User: The target is methionine synthase from the Terrabacteria group, possibly just one domain: MKKSTSFLATAIGSLPHKNPVDAVNLIFETLPDIPVLPQLAKKNQNEDMSSQLNEMIPGVVFDETDKRWYMDQETETFCEELEEFMLDYESIVSDGDMETLEKYAISEERCSSMPLFLDKIKQNKPPFVKGQVIGPFTFATSLVDRDKKCAFYDETLREILVKALTLKALWLLKKFKEASPESQPIIFMDEPTISQYGTSAFITVKKEDVISCFAEIASVLKQHGAIVGVHCCGNSDWSIITESGADILNFDGFYFAESLGLYSSELKKFLENGGKIAWGIIPTLDVDALMAATCESSIKKYEEAISYLVNKGIDKKLIFESTLITPTCGAGSLSVEQAEKAMRLTGELAKALYDNNYSCYR

The starting design is a 79-residue minibinder: GDEEIEEEFQEAKKELEEKFEILEEMIKEGDPKKFKFLRELSEEMDEFFKEYGDNYDDEEFLELLSDYQDLFLEVNILI

The predicted pose of the binder on its target:
Amino acid sequence: MKKSTSFLATAIGSLPHKNPVDAVNLIFETLPDIPVLPQLAKKNQNEDMSSQLNEMIPGVVFDETDKRWYMDQETETFCEELEEFMLDYESIVSDGDMETLEKYAISEERCSSMPLFLDKIKQNKPPFVKGQVIGPFTFATSLVDRDKKCAFYDETLREILVKALTLKALWLLKKFKEASPESQPIIFMDEPTISQYGTSAFITVKKEDVISCFAEIASVLKQHGAIVGVHCCGNSDWSIITESGADILNFDGFYFAESLGLYSSELKKFLENGGKIAWGIIPTLDVDALMAATCESSIKKYEEAISYLVNKGIDKKLIFESTLITPTCGAGSLSVEQAEKAMRLTGELAKALYDNNYSCYR
Amino acid sequence: GDEEIEEEFQEAKKELEEKFEILEEMIKEGDPKKFKFLRELSEEMDEFFKEYGDNYDDEEFLELLSDYQDLFLEVNILI
């Protein structure tokens, strides 16, 4: 039997806490049905969305002078590293070698909340459990090669990064399944940089290449039982996400719901095929709006946001059945107090919307 | 001429780099206007690239783009 995600709440992943106990307790208090593995970059900068995923990747090196990662195909050991990596990838993905997958674990240094999170899902057995990785377009455009070109433009480097992210995401699935086999895993690709697709800086990027990167990761994860999402909190060509094989589109519905309505034909098809929209309603990137927000005002914001699809002829029942609720973006830039309001309000909004829509139809 | 274009390029580049410094300070201070500032800076980067983008392989150009992308991610890294 498929479990419904309708009007369940989750979050993107980042929180400002320095204590994993406080972060994990907040998540399970406020988001009990889809708890999210937190990223605590204020505790350790290596928990940020990029650094968290950069271990055990052929050619990824840290420049101690400039304090940044880059990719170097010309090291003496690169070819051996790449050959071993590709053999490991094939063994894991094609042959199911879950023992070798442990080589590609996210270290405890980069994910300090993992032990507590796994204990909580084991105890609580939530219907879903969410993790995330940096998305391949954001990751491959954030790393440059020796010639200062984005790794995305080098087919070999792009392939390495896509496959590395696949292995990291598979490792998350393995850990979640081991801790709570009854919980359906959800993995997001966090893609802020797709909002920059089509600008002059990326004019030579082909849409098909971006979609292909997402599709390669999504197909492997879905074959292993995950629901796959893509998050972007900037205004974007949403067809990139709807064509990627993703099951969930997550976006900033506080500021960009009208823009989403321009994609109503593609979204109708997406929803009719079982796709879902995670509506970002609680404005984590706008502190004044966040602190002024109430459950009542947030209900009105959701209703306004979906009106742009309803007015384009998309059936309201279909929208409700496909709705998840999130903040607009991560909460890691907020104070602890502000982040706690954002998480509580997200959970309260989801519950209120559920109650409101069922009581209206009874 | 070529000398005038080079002077315009260096002036435009300097203006962007000054805005990178402003954004870096906004990030350190936790200024909530950093997201709007980044959006405006992204538009200026787009215009800069349109005007001078025949130099896509130029190391100076690629460094500027890389610095911009680092700031873009830093603003968004706590997503």

How does it sit?

Model: All structures and binding effects here are computed, not measured. The binder uses its second and third helices and its tail. From helix 2, F35 rests on target L285 and D46 hydrogen-bonds to target S200. From helix 3, F72 lies against target P192, T193 and Q196, while D67 and D70 form salt bridges with target R68. The tail's backbone hydrogen-bonds to target S14 and G332.

User: Call the best design so far the template. If F49Y, K50R and L65M were the only differences from it, would predicted binding remain the same?

Model: Yes, roughly, so the template stands. In helix 2, Y49 keeps the phenylalanine's contact with target S200 and trades A201 for I203, while R50 loses a faint touch on S200. In helix 3, M65 grazes target A201 as the leucine does.

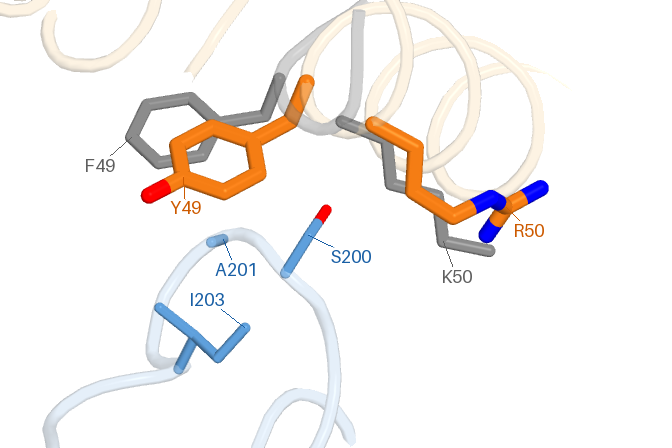
F49Y and K50R near target S200, A201 and I203, with old side chains gray, new ones orange and target residues blue. Only one of the repeated predictions is pictured each time, with dashes for its possible hydrogen bonds; some don't hold up in repeat predictions, and the text doesn't count them.

User: Is Q69V with F72L predicted to gain affinity?

Model: No, predicted affinity drops sharply, and both are discarded. In the template, these helix 3 residues cover target F202, P192, T193 and Q196. The mutant cannot be placed reliably at all. Smaller side chains may leave that surface unfilled, though either mutation could be responsible.

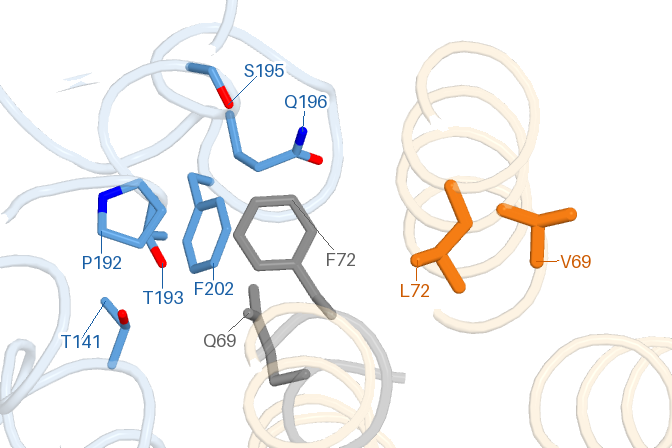
F72L and Q69V, laid onto the earlier design's pose, near target P192, T193, Q196 and F202.

User: Suppose K34R and L62Q were introduced. What would happen to binding?

Model: Probably little change, so neither is kept. Position 34 in helix 2 only skims target S333 with either side chain. Position 62 in helix 3 stays at the fringe of target D147 and K148, with glutamine also brushing K149.

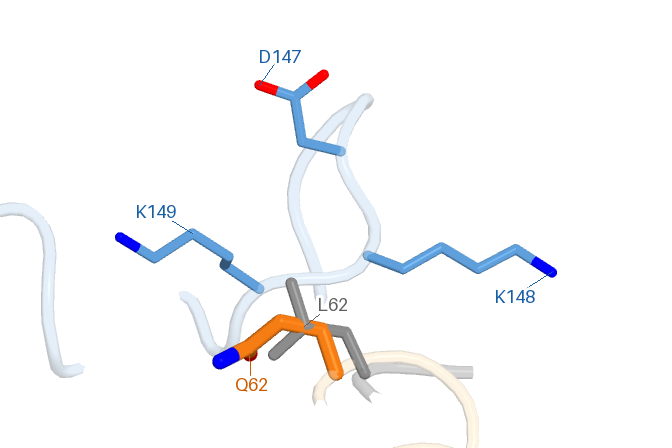
L62Q beside target D147, K148 and K149.

User: Tell me whether the mutant with S42N, N76M and I79V is predicted to gain or lose affinity.

Model: Neither; predicted affinity is about level, and the template stays. N42 in helix 2 hardly reaches target Q196, like the serine, and M76 in helix 3 keeps the contact with target P192. At the tail's tip, V79 gives up target I12, P192 and C233 and picks up L285, retaining C329 and the backbone bond to S14.

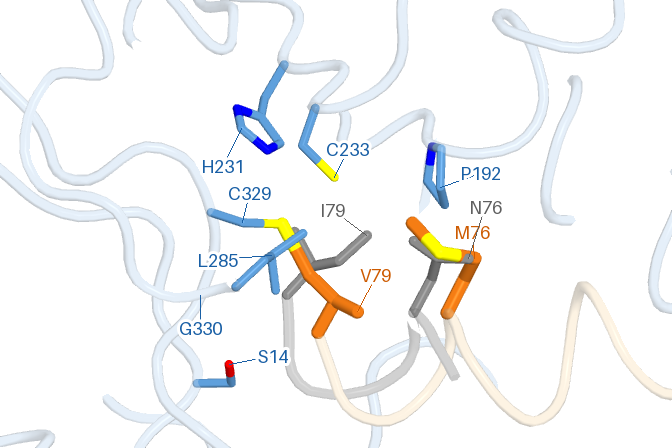
I79V and N76M near target S14, P192, C233, L285 and C329.

User: With only P32E and D46W, would predicted binding remain the same?

Model: No, it would decrease, so both are dropped. In helix 2, E32 reaches target V287 and hydrogen-bonds to Q338, where proline just grazes L285. W46 leans on target G198 and T199 but loses the aspartate's hydrogen bonds to S200 and its backbone. That loss is a plausible cause, since tryptophan cannot accept hydrogen bonds as a carboxylate does.

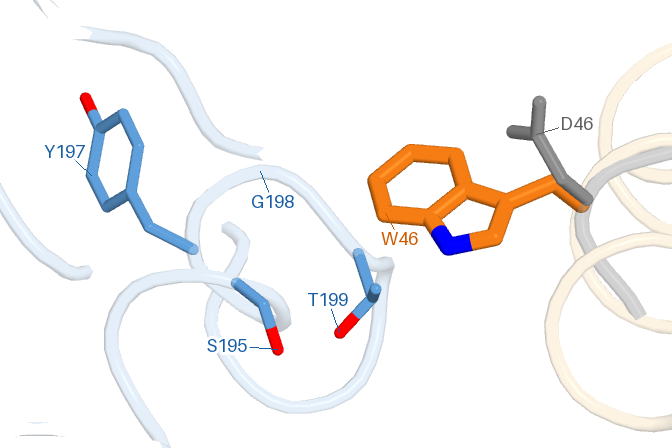
D46W, with the old binder laid onto the new pose, near target S195, Y197, G198 and T199.

User: Is P32H with M45L a gain-of-affinity pair?

Model: Yes, predicted affinity improves, and this mutant becomes the template. H32 rests against target V287, replacing proline's slight touch on L285. Binder Y68 also settles against target Q196, and L78 adds a backbone bond to target S333. Position 45 in helix 2 has no lasting target contact either way, so histidine's reach is the visible explanation, though leucine could help indirectly.

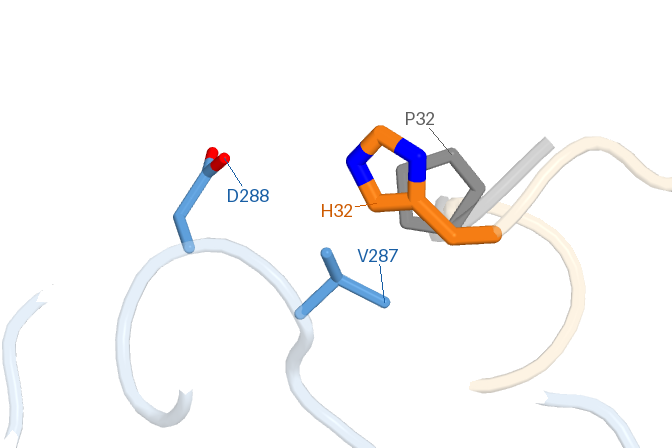
P32H beside target V287 and D288.

User: Suppose L65M, I77K and I79A were introduced next. What would happen?

Model: Binding would likely improve, so all three enter the template. M65 extends from target A201 to F202. At the end of helix 3, K77 gives up contacts with target M49 and S50 but forms a salt bridge with D48. A79 retreats from target S14, L285 and C329 to light touches. Elsewhere, binder F35 gains target S333 and binder Y68 loses its hold on Q196. The charge pairing is an appealing explanation, but no mutant isolates it.

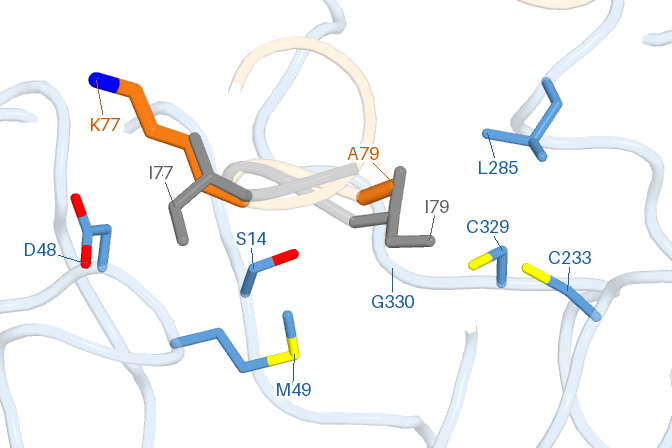
I79A and I77K near target S14, D48, M49, L285 and C329.

User: Does the mutant with F72H and L73F gain or lose predicted affinity?

Model: It is predicted to lose affinity and is set aside. H72 stays on target P192 and T193, but exchanges packing against Q196 for a hydrogen bond. Its neighbour F73 keeps target S142 and adds M49 and S50. The smaller, more polar ring at 72 may suit this patch less well, though this pair alone cannot assign blame.

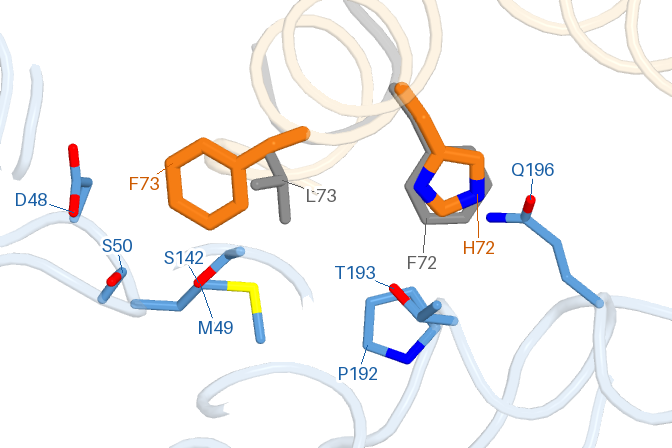
F72H and L73F near target M49, S50, S142, P192, T193 and Q196.

User: If H32M and L73F were the only differences, would predicted binding remain the same?

Model: No, it would increase, giving a new template. Flexible, nonpolar M32 spreads across target L285, V287 and S333, where histidine rests on V287 alone. F73 now covers target T138 and T141 as well as leucine's S142. Either could supply the gain, and finding L73F in an improved mutant points to F72H as the previous one's problem.

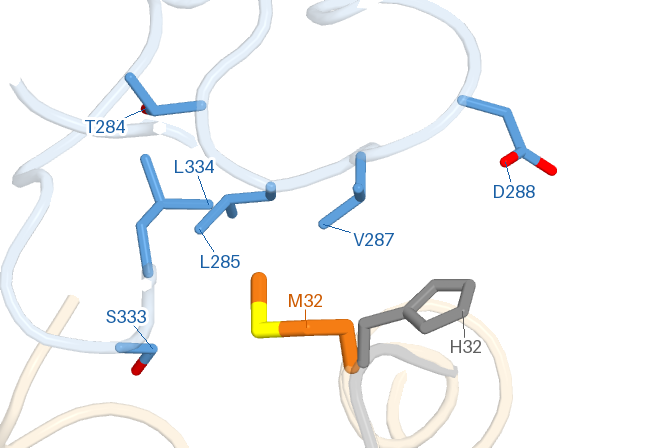
H32M near target L285, V287 and S333.

User: Do F49Y and N76Y raise predicted affinity?

Model: No, it is essentially unchanged, and neither is adopted. Y49 adds target I203 to S200, and Y76 adds target C233 to P192. Meanwhile, binder L78 loses target G332, and the hydrogen bond to target Q196 passes from binder Q69 to Y68. These gains and losses may cancel.

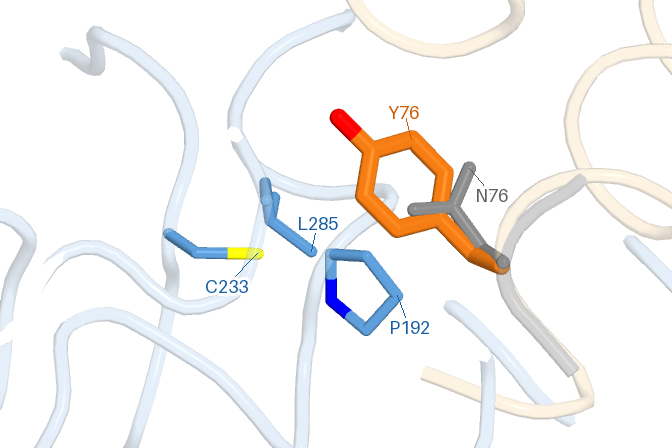
N76Y near target P192, C233 and L285.

User: Suppose Y68F and L78N were introduced. What would binding do?

Model: Probably very little, so the template holds. Either ring at binder position 68 only brushes target Q196. In the tail, N78 loses leucine's packing against target A41, G332 and S333, along with the backbone bonds to S14, G332 and S333. Binder M65 gains target S200 and K77 gains target M49, but the contacts do not clearly explain why so much loss is tolerated.

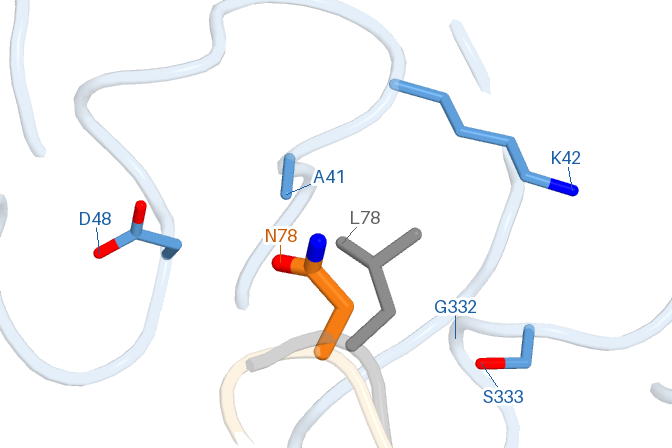
L78N near target A41, D48, G332 and S333.

User: Tell me whether F49Y, S66Q and Y68F together gain or lose predicted affinity.

Model: Neither; the prediction is about even, and none is kept. Y49 lies on target S200 like the phenylalanine. In helix 3, Q66 skims target V144 and C150 as well as K148, and F68 stays marginal to target Q196. Small contact gains and losses elsewhere bring no net benefit.

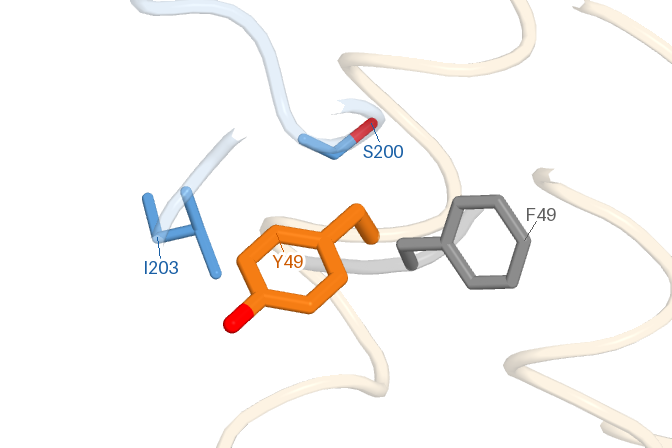
F49Y beside target S200 and I203.

User: With K34R, G53K and F72H, would predicted binding remain the same?

Model: No, it would decrease, and the template is retained. R34 gains a hydrogen bond to target S333, and loop position 53 stays clear of the target. H72 keeps target Q196 but loses P192 and T193, while binder L78 loses target A41 and G332. F72H again accompanies a predicted decline, suggesting that this patch prefers a nonpolar ring.

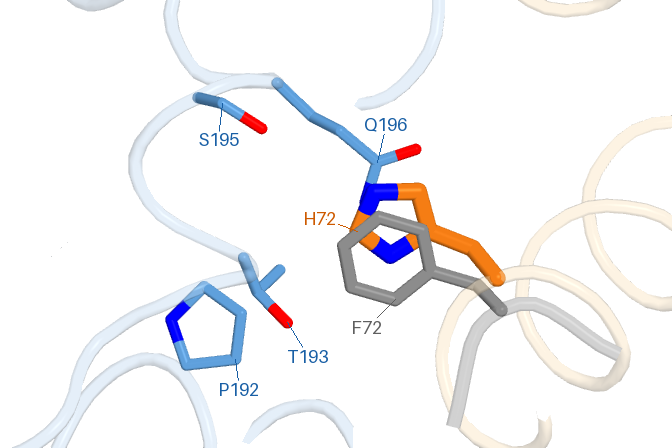
F72H near target P192, T193, S195 and Q196.

User: Is K50N with L78N a gain-of-affinity pair?

Model: No, predicted affinity holds about steady, so neither is carried forward. N50 loses lysine's faint touch on target S200. N78 keeps backbone bonding to target S333 but gives up S14, A41 and G332. Again, leucine's contacts seem dispensable.

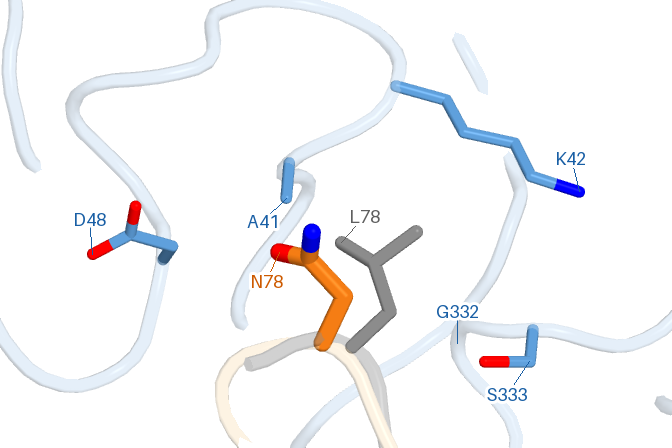
L78N near target A41, D48, G332 and S333.

User: Which design is best overall?

Model: The template carrying P32M, M45L, L65M, L73F, I77K and I79A. It is predicted to bind far better than the start, with a confidently modelled interface: GDEEIEEEFQEAKKELEEKFEILEEMIKEGDMKKFKFLRELSEELDEFFKEYGDNYDDEEFLELMSDYQDLFFEVNKLA

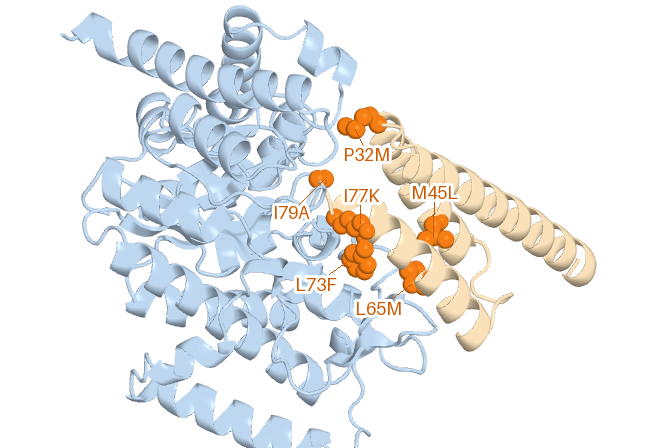
The final complex, with the target pale blue, the binder pale orange and side chains that differ from the start as orange spheres.

User: What does this target want from a binder?

Model: The predictions favor phenylalanine at binder position 72, against target P192, T193 and Q196, flanked by Q69 at target Q196 and F202 and an aromatic 73 over target T138, T141 and S142. They favor nonpolar M32 and F35 around target L285 and S333, and aspartate at 46 to accept hydrogen bonds from target S200. Complementary charges also feature in the best design, with binder D70 at target R68 and K77 near target D48.

Binder positions 34, 49, 50, 62, 66, 68, 76 and 78 tolerate the mutations tried, and 79 can be small. Because mutations come in groups, individual credit is inferred, but the predictions argue against histidine at 72, shrinking 69 and 72 together, and pairing a bulky ring at 46 with glutamate at 32.